# An antibody Fv against a MerR family regulator

The target is a MerR family transcriptional regulator from Anaerostipes, possibly a single domain of it. The site is largely helical and mixes charged and hydrophobic side chains.

Target sequence: MKTVREVSRLTDVSVRTFDYYDEIGLLCPDRVTEAGYGLYVTRALERLQNILLFRELEFSLKDIREILDRSDFDRQKALDQQI

Starting Fv: VH: QVQLPESGPRLVKPSETLSLTCSVSGESISNLYYSWTWIRQHPGKGLEWIGNIAATLFTKYSPSLKTRLTISIDTSKNQFYLRLNSATAADTAVYYCARIEFLESGRFHPHRLIDVWGQGTTVTVSS VL: DIVMTQSPLSLPVTPGEPASISCRSSQSLLDSSGNTLLDWYLQKPGQSPQLLIYLVSNRFSGVPDRFSGSGSGTYFTLKISRVEAEDVGVYYCMQTFESLLTFGQGTKVEIK

Here is the predicted structure of the unmutated complex.
């Protein structure tokens, strides 16, 4: 597990951005410590990678959430449908 | 057009709970592009942020009020609420509800704008 | 907390003249993406506050071009090139660099 500060350093994404993603339900921490900060596991980091990819392609946050929450999600298939 | 009328008792006795409702019209409170905030203004003073809530139930509170403060939301009524326990005369203020729009300026760095404000409601905590 | 300090707190103006308001933050508002997270609000007499300027220098929709913002790091300025009677009110700077939002004390602009 990694803290929000550790993930922020690794990805160059601000802690403020992680609060935002949690606020809108796009990416939530897997656990919250007694000190009150979030912890992220490998699956959460994989979801973050996909969020950053689709953001780079200028997908809306609504579309990204719908794409990533589908049970049949496939990154290559989603990118092909963009085209 | 979006409107955010505040409602609730205008007079609160010391030690009682200050409770307010913000009724959102012209926009769904469940919209992911927005979150909702309470801001107050003491007599003759400036603006003070109280806290935020989103339809996901994510909340953030001002540290100075955190121990007495609850902000809640009811998406079926399109409303959000302020509860401030153990009121004192120092809580006398005009209370605003407002909308935060998330502006995606730059690649991974959202900016929060307070783009729509309610008309404000005056709450007096009588000593 | 980031402390926001405005100067002056009271600004009497003559219509048609320029006006300038300063805002200083206790720490830099520059984020890692190069954005500076400072906004300006106006509260006209008897009204709710309204957004004027976001990200230092961007005018919000419907805001006249006589309003301009500038600054970087910890020091910011709001300018009105030609003050009009409807510009009276209290101006606030606000930081959004942290999840905690903080306003300046306000600058009251009034016709002398």
């Amino acid at each position: 597990m990694k803290t929000v500060r550790e993930v922020s350093r690794l990805t160059d994404v601000s802690v403020r951005t992680f609060d935002y993603y949690d606020e809108i339900g796009l990416l939530c921490p897997d656990r919250v410590t007694e000190a009150g900060y979030g912890l992220y596991v490998t699956r959460a980091l994989e979801r973050l990678q996909n969020i950053l990819l689709f953001r780079e392609l200028e997908f809306s946050l609504k579309d990204i959430r719908e794409i990533l929450d589908r049970s049949d999600f496939d990154r290559q298939k989603a990118l092909d449908q963009q085209i | 057009q979006v409107q955010l009328p505040e409602s609730g008792p205008r007079l609160v006795k010391p030690s009682e709970t200050l409770s307010l409702t913000c009724s959102v019209s012209g926009e769904s409170i469940s919209n992911l592009y927005y979150s909702w905030t309470w801001i107050r203004q003491h007599p003759g003073k400036g603006l003070e942020w109280i806290g935020n809530i989103a339809a996901t139930l994510f909340t953030k509170y001002s540290p100075s009020l955190k121990t007495r403060l609850t902000i809640s939301i009811d998406t079926s009524k399109n409303q959000f609420y302020l509860r401030l326990n153990s009121a004192t005369a120092a809580d006398t203020a005009v209370y605003y509800c407002a909308r935060i729009e998330f502006l995606e300026s730059g690649r991974f760095h959202p900016h929060r704008l307070i783009d729509v404000w309610g008309q404000g409601t005056t709450v007096t905590v009588s000593s | 907390d980031i402390v926001m300090t405005q100067s002056p707190l009271s600004l009497p103006v003559t219509p048609g003249e320029p006006a300038s308001i300063s805002c200083r933050s206790s720490q830099s508002l520059l984020d890692s993406s190069g954005n500076t997270l400072l906004d300006w609000y106006l509260q006209k007499p008897g009204q709710s506050p309204q957004l004027l300027i976001y990200l230092v220098s961007n005018r919000f929709s419907g805001v006249p071009d006589r309003f301009s913002g500038s600054g970087s790091g910890t020091y910011f300025t709001l300018k009105i090139s030609r003050v009009e009677a409807e510009d009276v009110g209290v101006y606030y700077c606000m930081q959004t660099f942290e999840s905690l939002l903080t306003f300046g004390q306000g600058t009251k602009v009034e016709i002398k």

Numbering is sequential along each chain. All structures and binding outcomes here are computed predictions, not laboratory measurements.

The starting Fv meets two stretches of the target, Arg16 to Ile24 and Leu52 to Arg65. Each mutant is built on and compared with the working design, the best so far.

## The heavy-chain contact surface

The first mutant is heavy-chain Phe58Leu + Arg107Tyr. Phe58, in CDR-H2, rests against target Asp19, Asp22 and Glu23, while Arg107, in CDR-H3, hydrogen-bonds to target Arg55 and forms a salt bridge with Glu56. Predicted binding deteriorates. No reliable pose emerges, leaving the cause open.

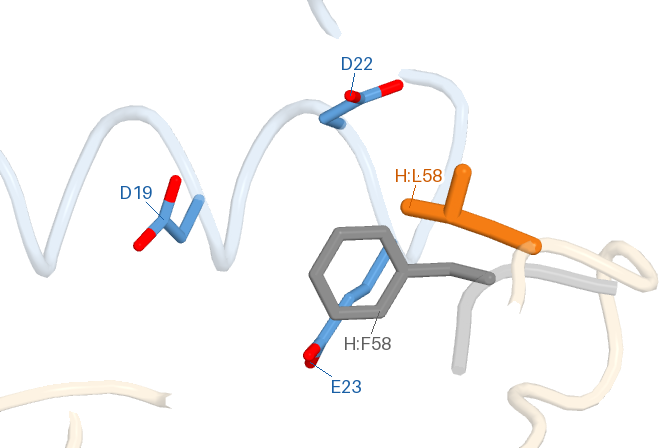
Heavy-chain Phe58Leu by target Asp19, Asp22 and Glu23, with the old side chain gray, the new one orange and target residues blue. In every panel, a dashed line is a polar contact in that particular model; the discussion ignores those that don't recur across predictions.

In heavy-chain Leu32Pro + Phe102Leu, the original Leu32 of CDR-H1 lies against target Arg65, and Phe102 of CDR-H3 against target Tyr20, Glu23 and Ile24. The modelled interaction is strengthened, and this becomes the working design. Both new residues keep the same partners. Proline may stiffen its loop, or leucine may fit the largely hydrophobic patch better.

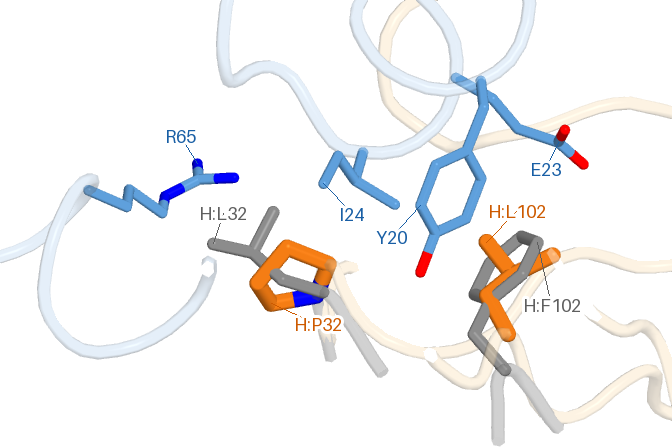
Heavy-chain Phe102Leu + Leu32Pro with target Tyr20, Glu23, Ile24 and Arg65, the old binder overlaid on the new pose.

## CDR-H3 and its surroundings

Heavy-chain Leu103Arg + His109Tyr + His111Tyr replaces a leucine that grazes target Tyr20 and two histidines without stable contacts. The predicted outcome is a wash, and the swaps are set aside. Arg103 hydrogen-bonds to Tyr20 through its backbone and heavy-chain Asn52 gains a bond to target Glu23, but the tyrosines only brush the target, perhaps too lightly to matter.

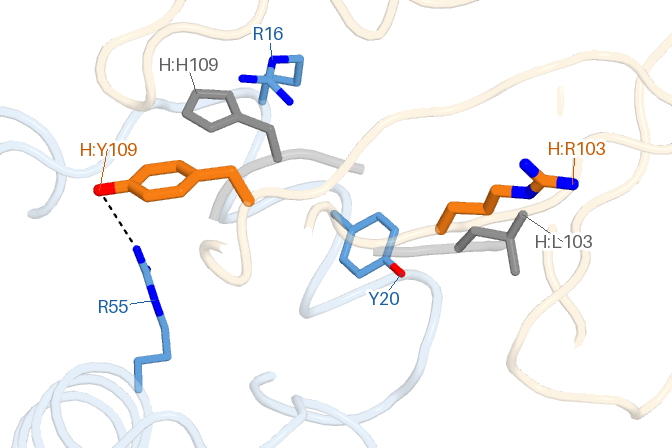
Heavy-chain Leu103Arg + His109Tyr near target Arg16, Tyr20 and Arg55.

Heavy-chain His109Tyr + light-chain Ser33Gly + Val56Gly alters residues with no lasting target contact. The combination renders the binder more potent in the prediction and is carried forward. The new residues also stay off the target, but heavy-chain Phe108 now leans on target Leu61, suggesting an indirect effect on loop shape.

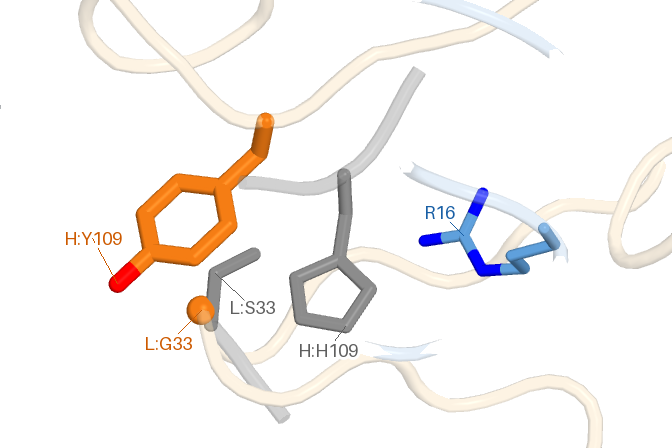
Heavy-chain His109Tyr + light-chain Ser33Gly near target Arg16.

Next is heavy-chain Pro32Leu + Arg107Ser + His111Tyr. Pro32 contacts target Arg65, Arg107 now bonds to the backbone of target Glu58 and Leu61 and lies along Ser60, and His111 skims target Tyr20. Grafting these on leaves the predicted grip about unchanged, so they are not kept. Leu32 still meets Arg65, while Ser107 only grazes the Glu58 to Leu61 stretch. The arginine may be dispensable, unless a new bond from heavy-chain Asn52 to target Glu23 compensates.

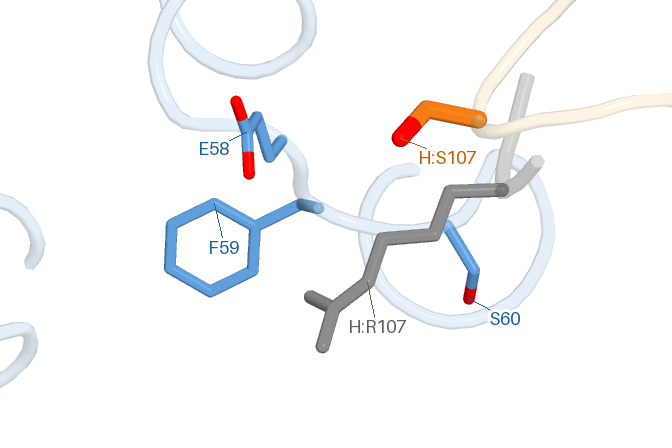
Heavy-chain Arg107Ser beside target Glu58, Phe59 and Ser60.

Heavy-chain Pro32Asn + Glu104Tyr changes the Arg65 contact and a glutamate that sits against target Ser60 and Leu61, bonding to the backbone of Leu61 and Lys62. With these applied, predicted binding goes down sharply. Both new residues hydrogen-bond to Arg65, and Tyr104 touches target Ile24, Leu61 and Lys62, but the backbone bonds vanish. A carboxylate suits the exposed amides at the start of a helix, a role tyrosine probably cannot fill.

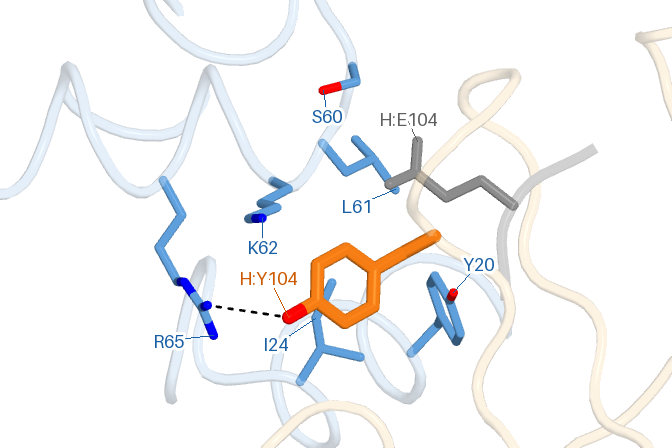
Heavy-chain Glu104Tyr among target Tyr20, Ile24, Ser60, Leu61, Lys62 and Arg65.

In heavy-chain Ser35Lys + Arg107Asn + His111Thr, the outgoing Ser35 hydrogen-bonds to target Glu23, Arg107 holds the target backbone at Glu58 and Leu61, and His111 lightly meets Tyr20. Computed binding deteriorates greatly, with no dependable pose. Lysine complements Glu23 in charge but may be too long for the serine's space; the other swaps could also contribute.

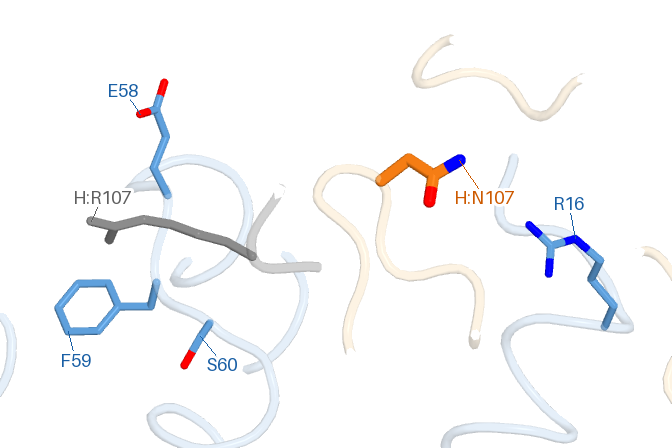
Heavy-chain Arg107Asn with target Arg16, Glu58, Phe59 and Ser60, the mutant overlaid on the earlier pose.

## The loops around target Arg16 and Tyr20

Heavy-chain Leu102Ile + light-chain Leu37Thr + Phe97Asn involves both chains. Leu102 covers target Tyr20, Glu23 and Ile24, Leu37 grazes target Arg16, and Phe97, in CDR-L3, lies against Arg16 and bonds to it through its backbone. The predicted interaction is weakened. Ile102 loses Tyr20 and only skims the others, Thr37 makes no stable contact, and Asn97 keeps just the backbone bond. Reduced packing on both sides is a plausible cause.

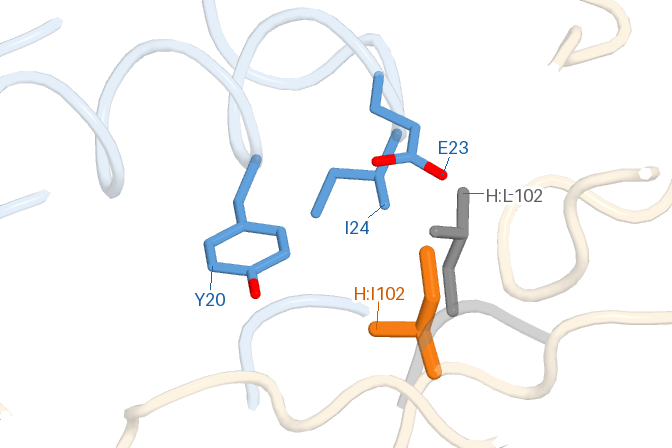
Heavy-chain Leu102Ile facing target Tyr20, Glu23 and Ile24.

Heavy-chain Leu103Arg + His111Tyr + light-chain Phe97Trp revisits this region, where the backbone of Leu103 now bonds to target Tyr20, His111 brushes Tyr20, and Phe97 rests on Arg16. The computed outcome is a gain, and all three swaps join the working design. Their contacts persist, and heavy-chain Asn52 bonds to target Glu23. Tryptophan's broad ring may suit arginine better. The heavy-chain pair made little difference earlier, though in another background, so Trp97 is only a candidate explanation.

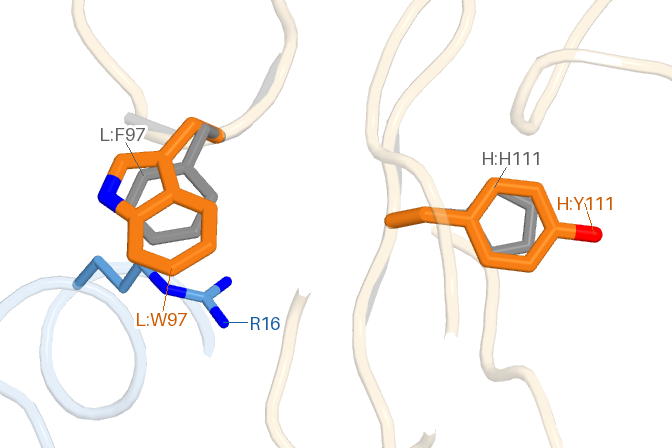
Light-chain Phe97Trp + heavy-chain His111Tyr near target Arg16.

## CDR-H3 between target Glu23 and the Glu58 loop

Heavy-chain Pro32Gly + Phe108Tyr + Arg112Val replaces the proline on target Arg65, a ring against target Arg55 and Leu61, and a salt bridge to target Glu23. The binder is predicted to be neither more nor less potent, and the working design stands. Gly32 leaves Arg65 and Val112 has no stable partner, while Tyr108 keeps its packing and bonds to the backbone of target Arg55 and Phe59. Gains and losses may cancel.

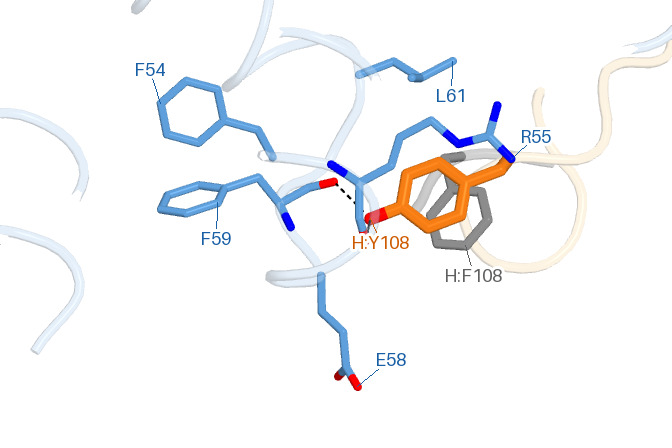
Heavy-chain Phe108Tyr among target Phe54, Arg55, Glu58, Phe59 and Leu61.

Heavy-chain Gly106Ser + Arg112Ser changes a glycine with no stable contact and the same arginine paired with target Glu23. Grafting these on improves the modelled grip, and both are retained. Neither serine holds the target, but the loop rearranges: heavy-chain Phe108 settles on target Glu58 and Phe59, and Arg107 trades its bonds to target Glu58 and Leu61 for one to Arg55. As with valine, the salt bridge appears expendable.

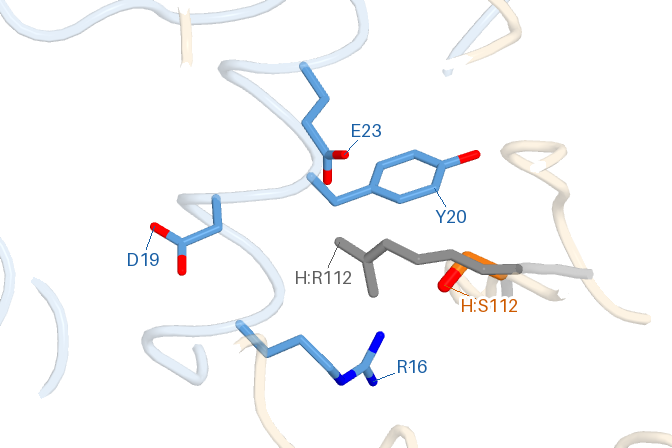
Heavy-chain Arg112Ser near target Arg16, Asp19, Tyr20 and Glu23.

## The acidic face and its flanks

In heavy-chain Phe58Ile + Tyr109Thr + light-chain Ser99Trp, the original Phe58 spans target Asp19, Asp22 and Glu23, Tyr109 grazes target Arg55, and Ser99 hydrogen-bonds to Asp19. Predicted binding goes down steeply. Ile58 loses contact, Trp99 presses on target Asp19 and Tyr37 without the hydrogen bond, and the Fv shifts, breaking its CDR-H1 contacts with Glu23, Lys62 and Arg65. Losing the ring or crowding Asp19 could each displace it.

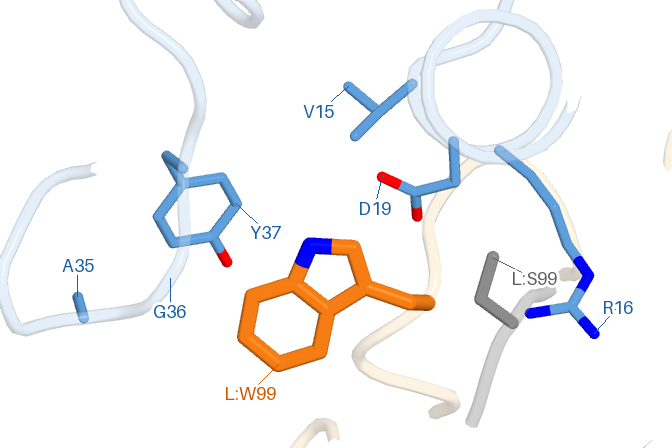
Light-chain Ser99Trp among target Val15, Arg16, Asp19, Ala35, Gly36 and Tyr37.

Heavy-chain Tyr33Arg + light-chain Ser99Arg replaces a ring resting on target Lys62 and the serine bonded to target Asp19. Expected binding deteriorates. Arg33 finds no stable partner, possibly repelled by Lys62, and Arg99 leaves Asp19 for a salt bridge with target Glu23. Like tryptophan, arginine may be too large for the serine's place.

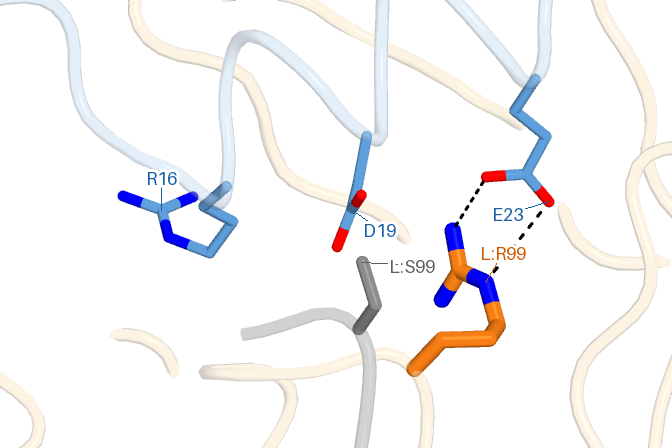
Light-chain Ser99Arg near target Arg16, Asp19 and Glu23.

Heavy-chain Thr56Ser + Pro110Arg alters a threonine bonded to the backbone of target Asp22 and a proline nestled against target Thr17, Tyr20 and Leu61, its backbone bonded to Arg16. The modelled interaction is greatly weakened. Ser56 bonds to target Glu23 instead, Arg110 loses Leu61, and the pose moves, shedding CDR-H1 contacts. Compact proline probably shapes the loop and fills this hydrophobic spot better than a long, charged chain.

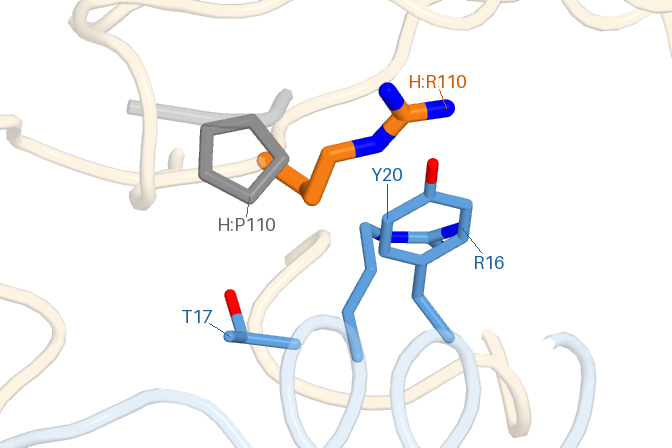
Heavy-chain Pro110Arg with target Arg16, Thr17 and Tyr20, the old binder overlaid on the new pose.

## Heavy-chain rings and their neighbours

In heavy-chain Ala54Gly + Phe108Leu + Tyr111Phe, the outgoing Ala54 touches target Glu23, Phe108 lies across target Glu58, Phe59 and Ser60, and Tyr111 skims target Arg16 and Tyr20. The predicted outcome is a large loss. Gly54 loses contact and Leu108 reaches only Glu58. Heavy-chain Glu104, Arg107 and Pro110 also lose contacts, suggesting that the ring at 108 helps seat CDR-H3.

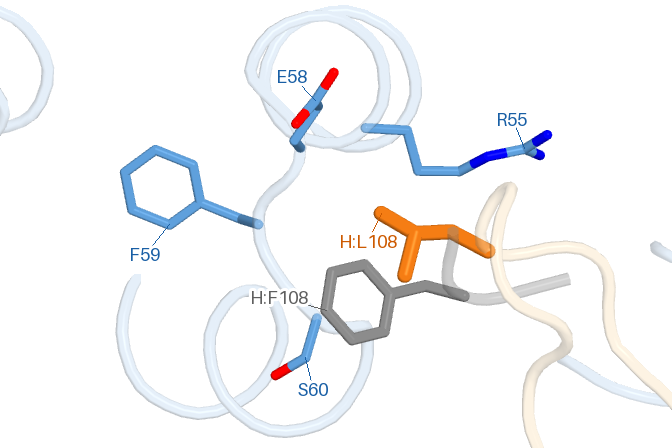
Heavy-chain Phe108Leu beside target Arg55, Glu58, Phe59 and Ser60.

Heavy-chain Phe58Asn + Glu104Trp replaces the ring on the target's acidic face and the glutamate bonded to the backbone of target Leu61 and Lys62. This renders the binder far less potent in the model. Asn58 only brushes target Glu23, Trp104 lies against target Tyr20, Arg55 and Leu61, and the pose shifts. As with tyrosine at 104, aromatic packing seems a poor substitute for the backbone bonds.

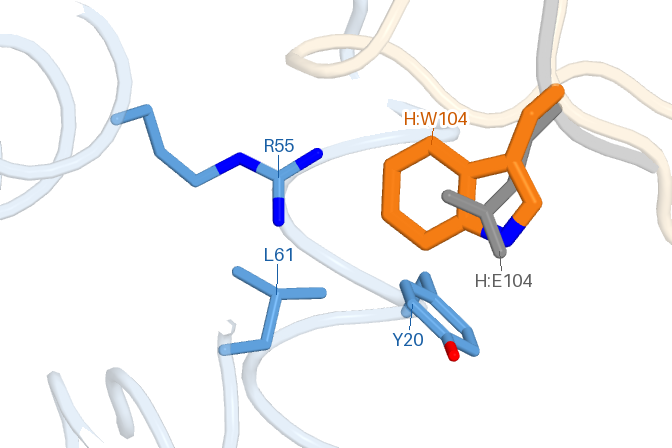
Heavy-chain Glu104Trp with target Tyr20, Arg55 and Leu61, the old binder overlaid on the new pose.

Heavy-chain Phe58Tyr + Phe108Gly + Tyr111Phe changes the rings on the target's acidic face, on its Glu58 loop, and at the edge of its Arg16 and Tyr20. Grafting these on loosens the predicted grip. Tyr58 bonds to target Asp22 but leaves Asp19, Gly108 only grazes target Arg55 and Leu61, and Phe111 drifts clear as the Fv repositions. The missing ring at 108 may contribute, so the hydroxyl at 58 cannot be judged alone.

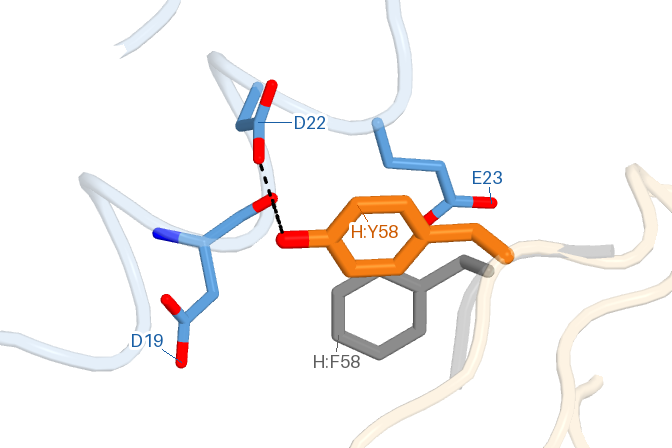
Heavy-chain Phe58Tyr with target Asp19, Asp22 and Glu23, the old binder overlaid on the new pose.

Heavy-chain Phe108Leu + light-chain Thr96Asn alters the ring across target Glu58 to Ser60 and a threonine that skims target Arg16. Computed binding goes down sharply. Asn96 remains marginal, while Leu108 meets target Arg55 and Glu58 but misses Phe59 and Ser60. The same CDR-H3 contacts disappear as in the earlier Phe108Leu mutant, implicating the shared swap.

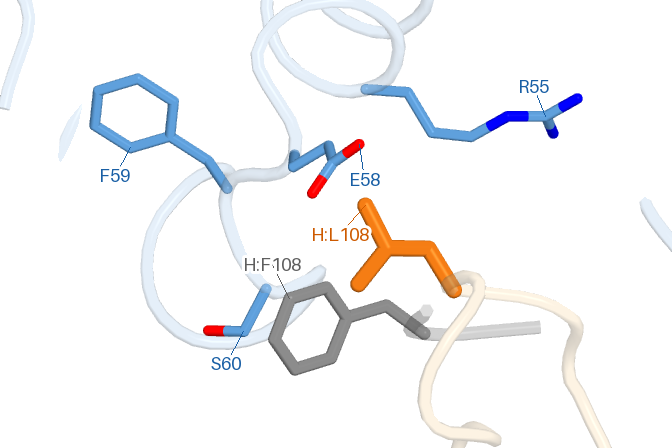
Heavy-chain Phe108Leu near target Arg55, Glu58, Phe59 and Ser60.

## The resulting interface

The best design carries heavy-chain Leu32Pro + Phe102Leu + Leu103Arg + Gly106Ser + His109Tyr + His111Tyr + Arg112Ser and light-chain Ser33Gly + Val56Gly + Phe97Trp. It is predicted to bind far better than the starting Fv, with a confidently modelled interface.

Its sequence: VH: QVQLPESGPRLVKPSETLSLTCSVSGESISNPYYSWTWIRQHPGKGLEWIGNIAATLFTKYSPSLKTRLTISIDTSKNQFYLRLNSATAADTAVYYCARIELRESSRFYPYSLIDVWGQGTTVTVSS VL: DIVMTQSPLSLPVTPGEPASISCRSSQSLLDSGGNTLLDWYLQKPGQSPQLLIYLGSNRFSGVPDRFSGSGSGTYFTLKISRVEAEDVGVYYCMQTWESLLTFGQGTKVEIK

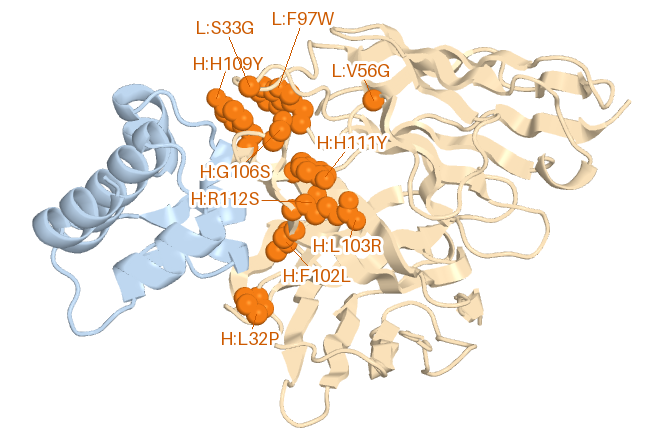
The final complex, with the target pale blue, the binder pale orange and side chains differing from the start as orange spheres.

These swaps were all tested in combination, so preferences at single positions are inferences. Around the target's Arg55 to Lys62 stretch, the predictions favor an aromatic ring at heavy-chain 108 and a backbone-binding glutamate at 104. Against target Tyr20, they favor leucine at heavy-chain 102 and proline at 110, and beside target Arg16, an aromatic residue at light-chain 97.

On the acidic face of target Asp19, Asp22 and Glu23, they favor phenylalanine at heavy-chain 58 and small hydrogen-bonding serines at heavy-chain 35 and light-chain 99. Heavy-chain 32 is more tolerant, and 112 needs no salt bridge. The predictions argue against replacing those serines with long cationic or bulky side chains, putting a ring at heavy-chain 104, or removing the rings at 58 and 108.